Substitutions in an antibody Fv modelled against a 2Fe-2S ferredoxin-type protein

The surface covered by the binder combined short helices and adjoining loops, with hydrophobic patches bordered by charged side chains. It belonged to a 2Fe-2S ferredoxin-type domain-containing protein from Pseudomonadota. All structures and changes in binding were computed, and none was measured.

Target sequence: MAKINYRLADGTDQVVDVPQGWSLMEGAVKNGLRGILADCGGACSCATCQVVIPDDWLARLSPASEEEEAMMEFAAEPQSGSRLSCQIPVTDAMDGMVVQLPKTQLI

Starting Fv: VH: QVQLQQPGAELVKPGASVKLSCKASGYKFDFYKMHWVKQRPGHGLEWIGEIFPALGDTNYNEKIQKKATLTADKSSSTAFMQLSSLTSEDSAVYYCARLDPFPTLDVWGAGTTVTVSS VL: DILLTQSPAILSVSPGERVSFSCRASQSVKKMLHWYQQRTNGSPRLLIKYRKILNSGIPSRFSGSGSGTDFTLSINSVESEDIANYYCQQFFSFPITFGSGTKLEIK

Computed backbone of the complex, before any changes:
């Protein structure tokens, strides 16, 4: 279990206990954070959404795969630290990690 | 290993309904969309729709007469497609396929052959 | 709806030859073009993701290229097990659509 802080677009936080081996997307959806799901380049309802990872946490994650990078071409406004939440498995080392949910995921 | 199990065949009468099952194993069923695809003999592949089991959200192919109702049972990890008011044009193989997050249809069931005859 | 036109309908080649399958989209699908193999009495099998990325377990003789509207699947040395129908598929825009298919035959 790791405590993940899902920071909403309005600046409020929702802290969720996410089991190790679950993805950031799975943790959000299980706890009612539907806003993590968004359009992905016109391929609506892909069940994965962009999140922004703070730089100090980003350096600790595995790099994006070739598939994830190809998927990011659908993001209308990719940001520094953008990752796909379904591609980040939670580990115990991620306890206290902040994940920023974007206001919208325009393509 | 990820598997999708479908019954091999269904024989139904015109005007009846049939409910096709797709039992998933080897992954977190709730968090992957399930797609359904129709293939008539001599025809290509035709997308029917999708369901997200975690939320129950569905999306259907609006360009095809809506014959399908998609549901999912999270407790049994089983997706269902009900086909109603069947005609001979509904005789086909119906596949379920898992959507991975990239998104691709990465795992397919073996398909259920539906035969509509009197 | 995005129409995917595959040509030719049938390719007939000798074992060991290089073969290419064409898929043309009626409008740009950017890189959201995937390829599937379907053997006789089999279900579709994902071969190529995002026009060029080999799916796990797919032999390296398969490759893909293209972007936008014109895409190619290639087999650099055809084997007898490659006898199948090949379909392109776009996931850029709903409804998702499949190409008309190309049948590969071995002389």
């Amino acid at each position: 279990m790791a405590k993940i802080n899902y920071r909403l677009a309005d600046g409020t936080d929702q802290v969720v206990d996410v089991p190790q081996g679950w993805s950031l997307m799975e943790g959000a959806v299980k706890n009612g954070l539907r806003g993590i799901l968004a359009d992905c380049g016109g391929a609506c309802s892909c069940a994965t959404c962009q999140v922004v990872i703070p730089d100090d946490w980003l350096a600790r994650l595995s790099p994006a795969s070739e598939e994830e990078e190809a998927m990011m071409e659908f993001a209308a406004e990719p940001q520094s630290g953008s990752r796909l939440s379904c591609q980040i498995p939670v580990t115990d080392a991620m306890d206290g990690m902040v994940v920023q949910l974007p206001k919208t995921q325009l393509i | 290993q990820v598997q999708l199990q479908q019954p091999g065949a269904e024989l139904v009468k015109p005007g009846a309904s049939v409910k096709l099952s797709c039992k998933a194993s080897g992954y977190k069923f709730d968090f992957y969309k399930m797609h359904w695809v129709k293939q008539r003999p001599g025809h290509g592949l035709e997308w029917i729709g999708e369901i997200f089991p975690a939320l129950g959200d569905t999306n259907y192919n609006e360009k095809i007469q809506k014959k399908a109702t998609l549901t999912a049972d999270k407790s049994s990890s089983t997706a269902f497609m009900q086909l109603s008011s069947l005609t001979s044009e509904d005789s086909a193989v119906y596949y379920c396929a898992r959507l991975d997050p990239f998104p691709t249809l990465d795992v397919w069931g073996a398909g259920t052959t539906v035969t509509v005859s009197s | 709806d995005i129409l995917l036109t595959q040509s030719p309908a049938i390719l007939s080649v000798s074992p060991g030859e290089r073969v290419s399958f064409s898929c043309r989209a009626s409008q740009s699908v950017k890189k959201m073009l995937h390829w599937y193999q379907q053997r006789t009495n089999g279900s579709p099998r994902l071969l190529i993701k995002y026009r060029k990325i080999l799916n796990s377990g797919i032999p390296s003789r398969f490759s893909g290229s293209g972007s936008g509207t014109d895409f190619t699947l290639s087999i650099n040395s055809v084997e007898s097990e490659d006898i199948a129908n090949y379909y392109c598929q776009q996931f850029f825009s709903f409804p998702i659509t499949f190409g008309s298919g190309t049948k590969l035959e071995i002389k």

Residues were numbered sequentially along each chain, without an antibody numbering scheme. Each step was built on and compared with the reference, the best design so far, which was initially the starting Fv.

Methionine in place of heavy-chain Phe31 was predicted to impair binding severely. The CDR-H1 phenylalanine had rested against target Trp22, Glu26, Val29 and Lys30, whereas the variant could not be placed reliably on the target. A flexible side chain probably filled this patch less well than a flat ring. The reference was unchanged.

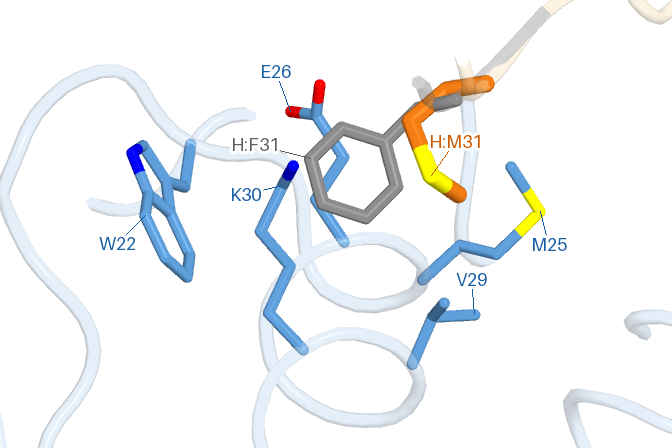
Methionine (orange) in place of heavy-chain Phe31 (gray), with target Trp22, Glu26, Val29 and Lys30 (blue). The close-ups each come from a single predicted structure, whose polar contacts are dashed; the text follows the consensus of the predictions, so the two can differ.

Three heavy-chain substitutions, arginine in place of Lys28, tyrosine in place of Asn59 and arginine in place of Pro103, gave a predicted gain. Arg28 kept the lysine's contact with target Trp22 and its salt bridge to Glu26, and its longer side chain also hydrogen-bonded to the backbone of target Gly21. Tyr59 reached target Gly42, where asparagine had made no lasting contact, while Arg103 lay against target Met71 as proline had. Their separate contributions were unresolved, and all three entered the reference.

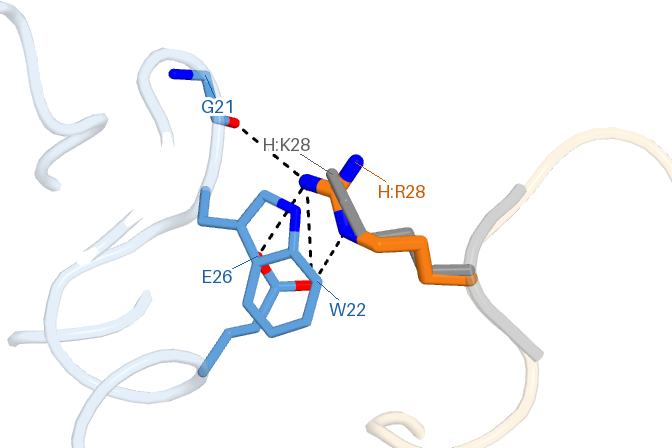
Arginine in place of heavy-chain Lys28, with target Gly21, Trp22 and Glu26.

With asparagine in place of heavy-chain Phe52, histidine in place of heavy-chain Phe102 and leucine in place of light-chain Phe91, the Fv was less likely to bind, by the model. Phe52 had covered target Val29 and Leu37, Phe102 had met target Glu67, Glu68 and Gln87, and Phe91 had grazed target Cys44. No dependable complex emerged, so the cause was uncertain, although asparagine seemed a poor match for two aliphatic partners. The variant was discarded.

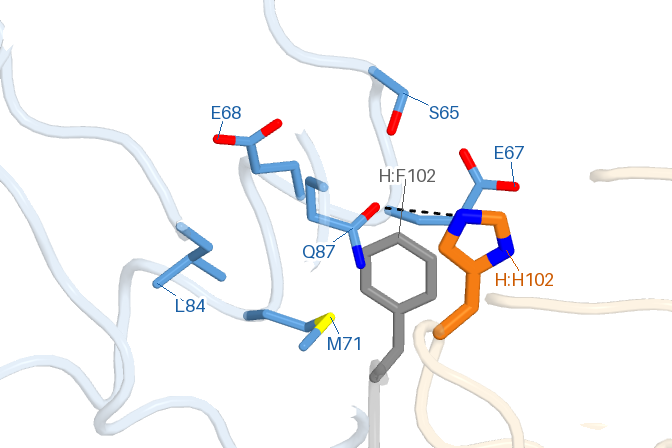
Histidine in place of heavy-chain Phe102, with target Glu67, Glu68 and Gln87.

Alanine in place of heavy-chain Leu55, tyrosine in place of light-chain Ser93 and methionine in place of light-chain Phe94 produced a predicted loss. Alanine still touched target Arg34, but neither new CDR-L3 residue held on to the target loop from Gly42 to Cys44, which Phe94 had covered and Ser93 had brushed. Heavy-chain Phe52 also lost target Leu37. Thinner packing at both sites may have been responsible, and none was kept.

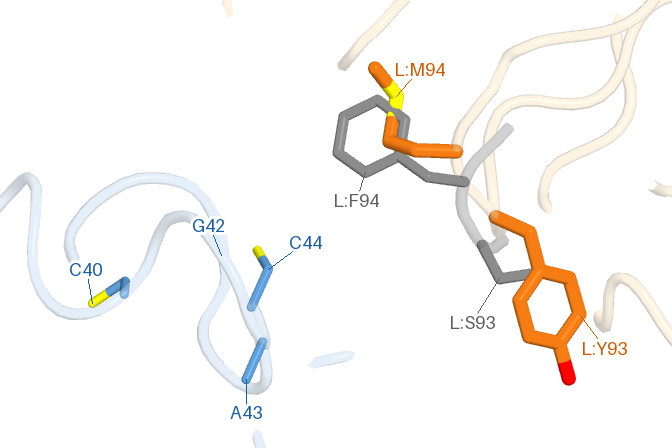
Methionine and tyrosine in place of light-chain Phe94 and Ser93, respectively, with target Gly42, Ala43 and Cys44.

Histidine in place of heavy-chain Arg103, with leucine in place of both light-chain Phe92 and Ser93, left predicted binding essentially unchanged. His103 and Leu92 preserved contacts with target Met71 and Phe74, respectively, and each hydrogen-bonded to the backbone of target Cys44. Leu93 settled against target Ala43. The contacts did not explain why these additions brought no benefit, and the reference stood.

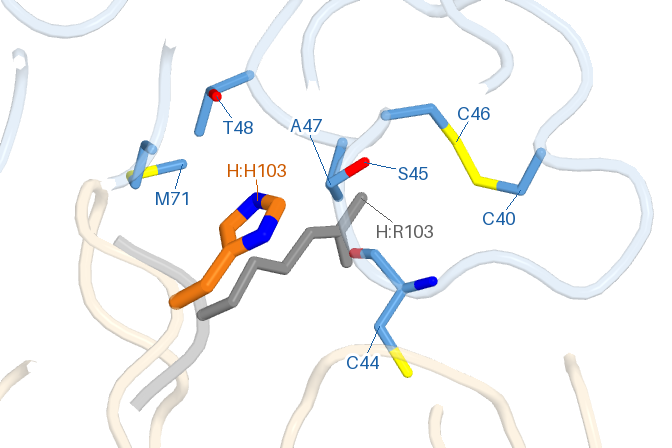
Histidine in place of heavy-chain Arg103, with target Cys44 and Met71.

A large predicted loss followed the introduction of lysine in place of heavy-chain Phe31 and tyrosine in place of both light-chain Lys30 and Lys31. The variant had no trustworthy binding mode. It lacked the ring beside target Trp22, the lysine against target Phe74 and the lysine paired with target Glu73. Given the earlier methionine result, removing Phe31 could have sufficed. The set was dropped.

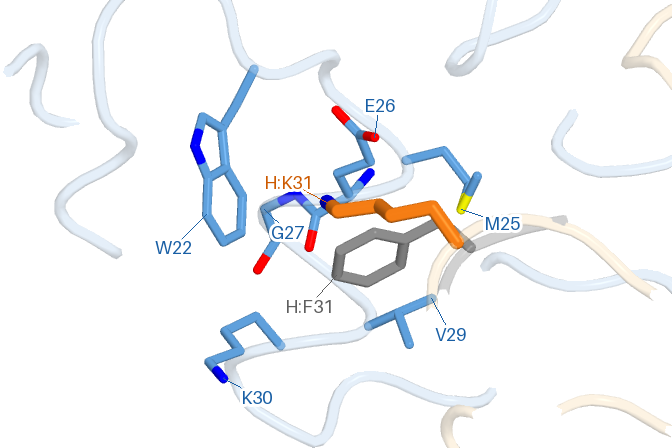
Lysine in place of heavy-chain Phe31, laid onto the earlier design's pose, with target Trp22, Glu26, Val29 and Lys30.

Arginine in place of light-chain Lys31 made no appreciable difference to predicted binding. It preserved the salt bridge to target Glu73 while its packing moved from that residue to Ala70, and heavy-chain Arg103 gained contact with target Phe74. Either positive side chain apparently served here, and lysine was retained.

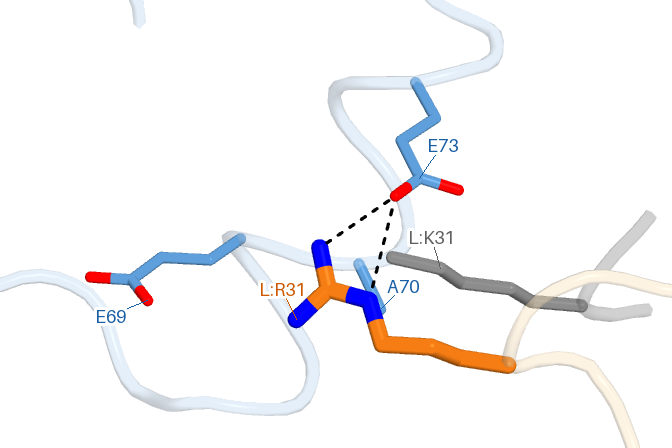
Arginine in place of light-chain Lys31, with target Ala70 and Glu73.

Methionine in place of heavy-chain Phe52, leucine in place of heavy-chain Tyr59 and tyrosine in place of light-chain Phe94 were together predicted to impair binding. Met52 lost target Leu37 and only skimmed Val29, Leu59 fell away from target Gly42, and Tyr94 kept just a marginal contact with the same loop. A new contact between heavy-chain Tyr32 and target Met25 evidently did not compensate, and the reference was kept.

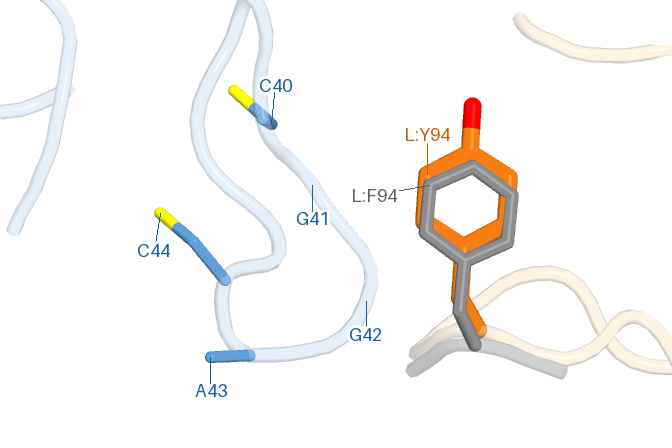
Tyrosine in place of light-chain Phe94, with target Gly42, Ala43 and Cys44.

The Fv was much less likely to bind, by the model, with tyrosine in place of heavy-chain Phe102, leucine in place of light-chain Lys31 and glycine in place of light-chain Phe91. Its position on the target was unresolved. Leucine could not have formed the salt bridge to target Glu73, but the changes beside target Glu67 and Cys44 may also have mattered. None was carried forward.

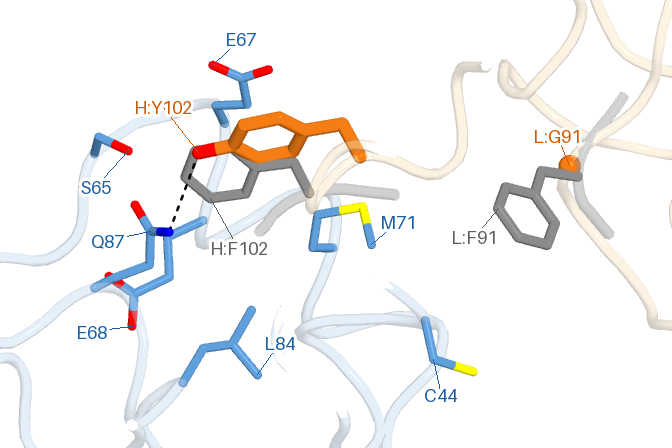
Tyrosine in place of heavy-chain Phe102 and glycine in place of light-chain Phe91, with target Cys44, Glu67, Glu68 and Gln87.

Tyrosine in place of heavy-chain Leu55 was predicted to improve binding. Leucine had reached only target Arg34, whereas tyrosine also lay against Val29 and hydrogen-bonded to its backbone. Heavy-chain Tyr32 gained a hydrogen bond to target Glu26 as well. A ring bearing a hydroxyl probably suited this CDR-H2 site by combining wider packing with a polar anchor. Tyr55 joined the reference.

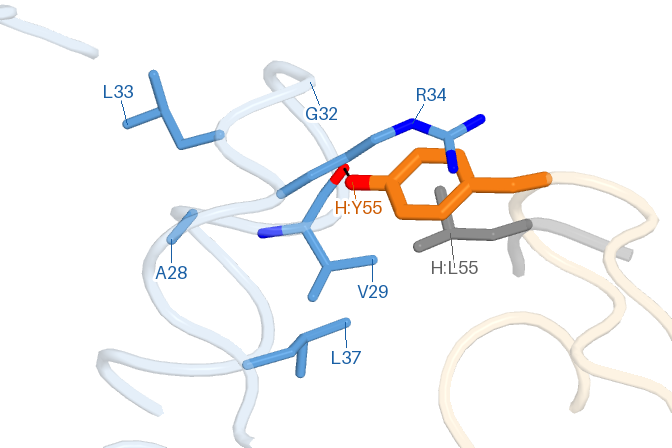
Tyrosine in place of heavy-chain Leu55, with target Val29, Arg34 and Leu37.

In the heavy chain, tyrosine in place of Phe31, lysine in place of Tyr55 and alanine in place of Asp100 caused a large predicted loss. The Fv shifted, drawing Tyr31 away from target Trp22 and Val29 towards Gly42 and detaching heavy-chain Arg28 from target Gly21 and Trp22. Lys55 found no stable partner, perhaps being repelled by target Arg34, and Ala100 merely grazed target Ser45, where aspartate had been unengaged. The variant was set aside.

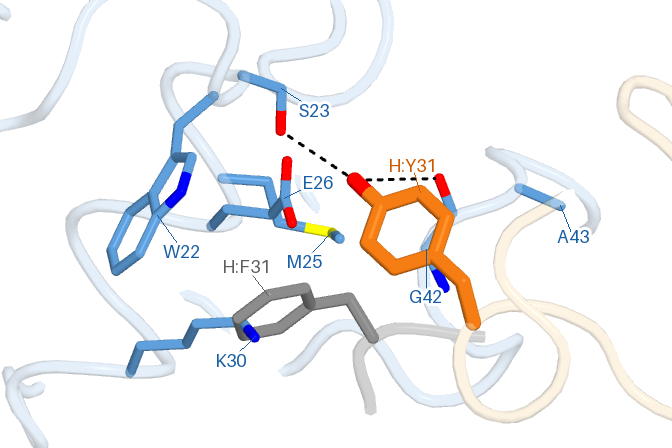
Tyrosine in place of heavy-chain Phe31, with target Trp22, Glu26 and Gly42.

Asparagine in place of heavy-chain Pro101, alanine in place of light-chain Phe92 and serine in place of light-chain Phe94 made the Fv more likely to bind, by the model. Asn101 kept the proline's contact with target Cys86 and added a hydrogen bond to its backbone, a plausible though unisolated source of the gain. Ala92 touched the target only lightly, as Phe92 had in the reference, and Ser94 met target Ala43 instead of Cys40 and Gly42. Both CDR-L3 rings therefore appeared dispensable in this combination, which became the reference.

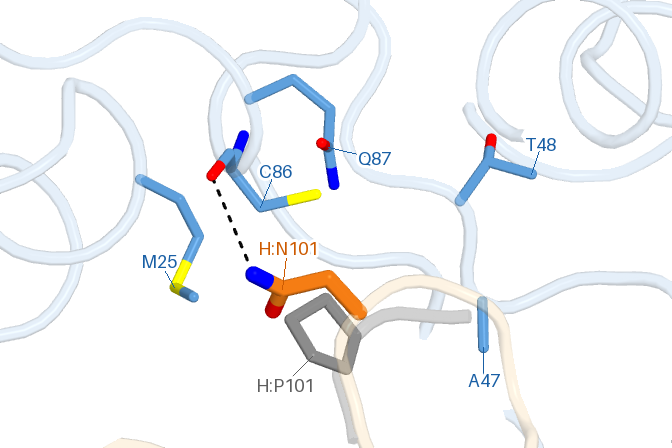
Asparagine in place of heavy-chain Pro101, with target Cys86 and Gln87.

Lysine in place of heavy-chain Phe102, tryptophan in place of light-chain Tyr50 and leucine in place of light-chain Phe91 yielded a predicted gain. Phenylalanine had simply rested on target Glu67 and Gln87, while Lys102 added a salt bridge to the first and a hydrogen bond to the second. The larger Trp50 extended the coverage of target Ala70 and Met71 to Glu67 and Phe74, and Leu91 sat more firmly on target Cys44. Light-chain Lys49 lost some packing with target Glu67. Charge pairing and broader coverage may both have helped, and all three were adopted.

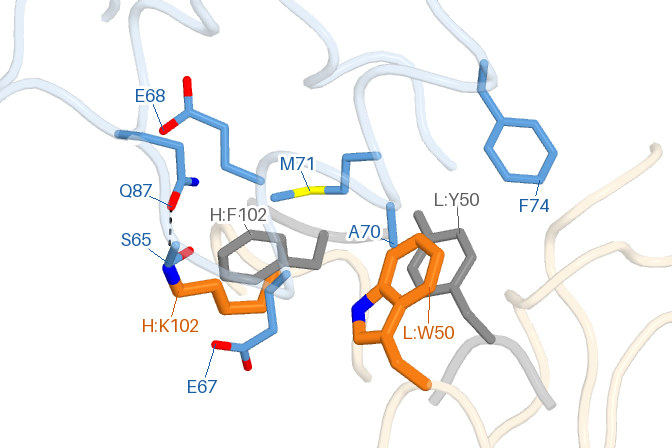
Lysine in place of heavy-chain Phe102 and tryptophan in place of light-chain Tyr50, with target Glu67, Ala70, Met71, Phe74 and Gln87.

Lysine in place of Arg28, tyrosine in place of Phe52 and aspartate in place of Tyr59, all in the heavy chain, were predicted to impair binding. Lys28 maintained the salt bridge to target Glu26, but Tyr52 lost target Val29, and Asp59 met target Ala43 instead of Gly42. Reduced hydrophobic packing was a possible cause, and the reference remained.

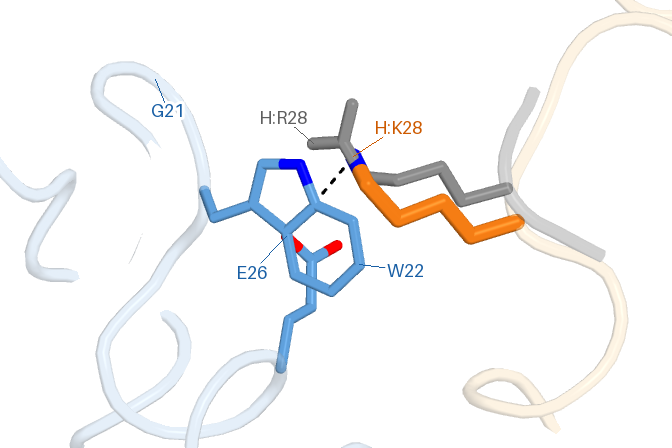
Lysine in place of heavy-chain Arg28, with target Gly21, Trp22 and Glu26.

Valine in place of light-chain Ser94 was about neutral for predicted binding. It kept contact with target Ala43 but not Gly42, suggesting that the serine hydroxyl contributed little. Serine stayed.

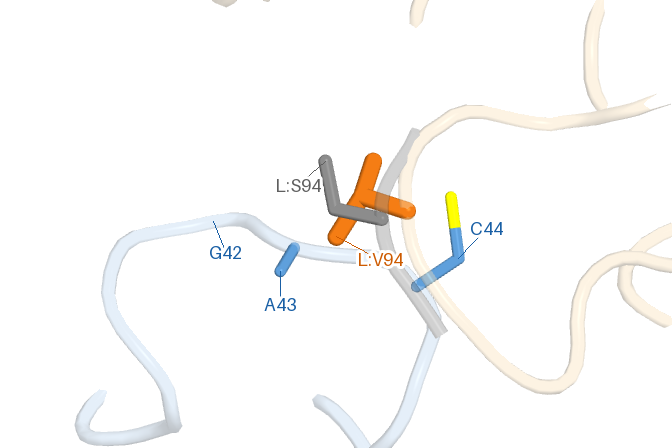
Valine in place of light-chain Ser94, with target Gly42, Ala43 and Cys44.

Glycine in place of heavy-chain Tyr55, leucine in place of heavy-chain Tyr59 and phenylalanine in place of light-chain Ile53 were predicted to impair binding strongly. Gly55 gave up the hydrogen bond and nearly all packing around target Val29, and Leu59 lost target Gly42, although Phe53 still met target Glu66 and Glu67. The Fv moved, separating heavy-chain Phe52 from target Val29 and Leu37 and breaking the hydrogen bond from heavy-chain Asn101 to target Cys86. The tyrosines had probably helped fix its orientation, and the variant was not kept.

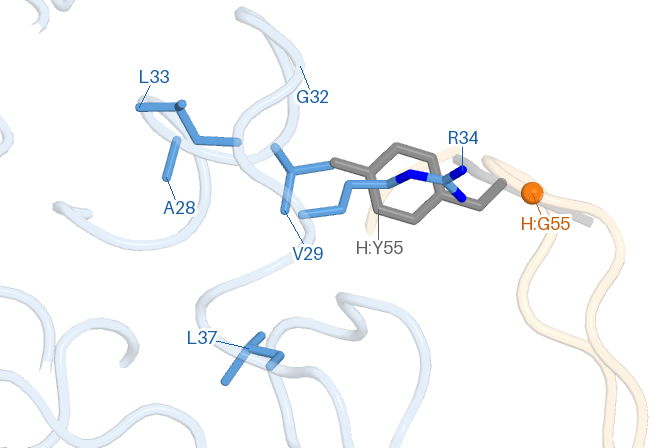
Glycine in place of heavy-chain Tyr55, with target Val29, Arg34 and Leu37.

Histidine in place of heavy-chain Phe31 gave a large predicted loss and no reliable complex. Although aromatic, histidine is smaller and more polar, and presumably could not reproduce the packing across target Trp22, Glu26, Val29 and Lys30. Phenylalanine was retained.

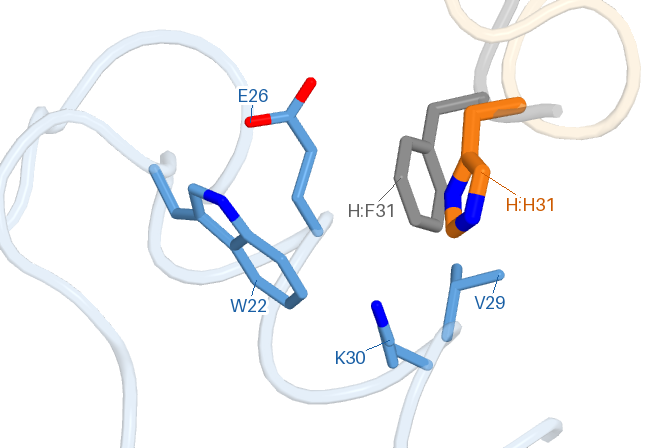
Histidine in place of heavy-chain Phe31, with target Trp22, Glu26, Val29 and Lys30.

The best design overall carried heavy-chain Arg28, Tyr55, Tyr59, Asn101, Lys102 and Arg103, and light-chain Trp50, Leu91, Ala92 and Ser94. Its interface was modelled with confidence, and it was far more likely to bind than the starting Fv, by the model.

Final Fv: VH: QVQLQQPGAELVKPGASVKLSCKASGYRFDFYKMHWVKQRPGHGLEWIGEIFPAYGDTYYNEKIQKKATLTADKSSSTAFMQLSSLTSEDSAVYYCARLDNKRTLDVWGAGTTVTVSS VL: DILLTQSPAILSVSPGERVSFSCRASQSVKKMLHWYQQRTNGSPRLLIKWRKILNSGIPSRFSGSGSGTDFTLSINSVESEDIANYYCQQLASSPITFGSGTKLEIK

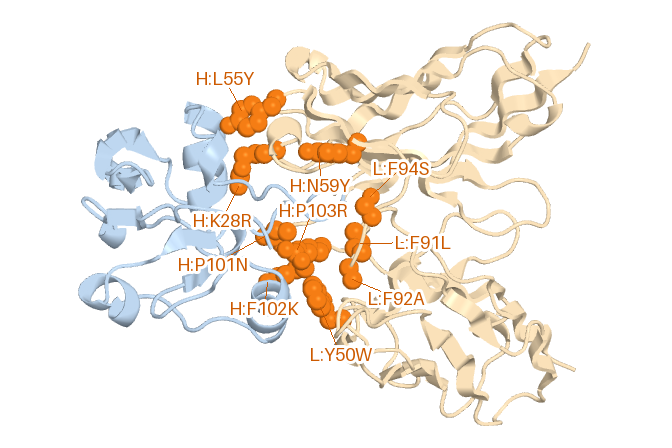
The whole final complex, with the target in pale blue, the binder in pale orange and side chains differing from the start as orange spheres.

The predictions favored aromatic heavy-chain residues around target Trp22, Val29 and Leu37. The clearest cases were Phe31, where methionine or histidine alone caused a large loss, and Tyr55, which alone gave a gain. Phe52 and Tyr59 were supported only by combined substitutions. Positive side chains were favored opposite the target's glutamates: heavy-chain Arg28 at Glu26, heavy-chain Lys102 at Glu67, and light-chain lysine or arginine at position 31 facing Glu73. Improved combinations also included heavy-chain Asn101 at the backbone of target Cys86 and light-chain Trp50 over target Met71 and Phe74, while light-chain position 94 accepted serine or valine. The predictions argued against replacing heavy-chain Phe31 or Phe52, putting a small or positive residue at heavy-chain position 55, or removing the charge at light-chain position 31.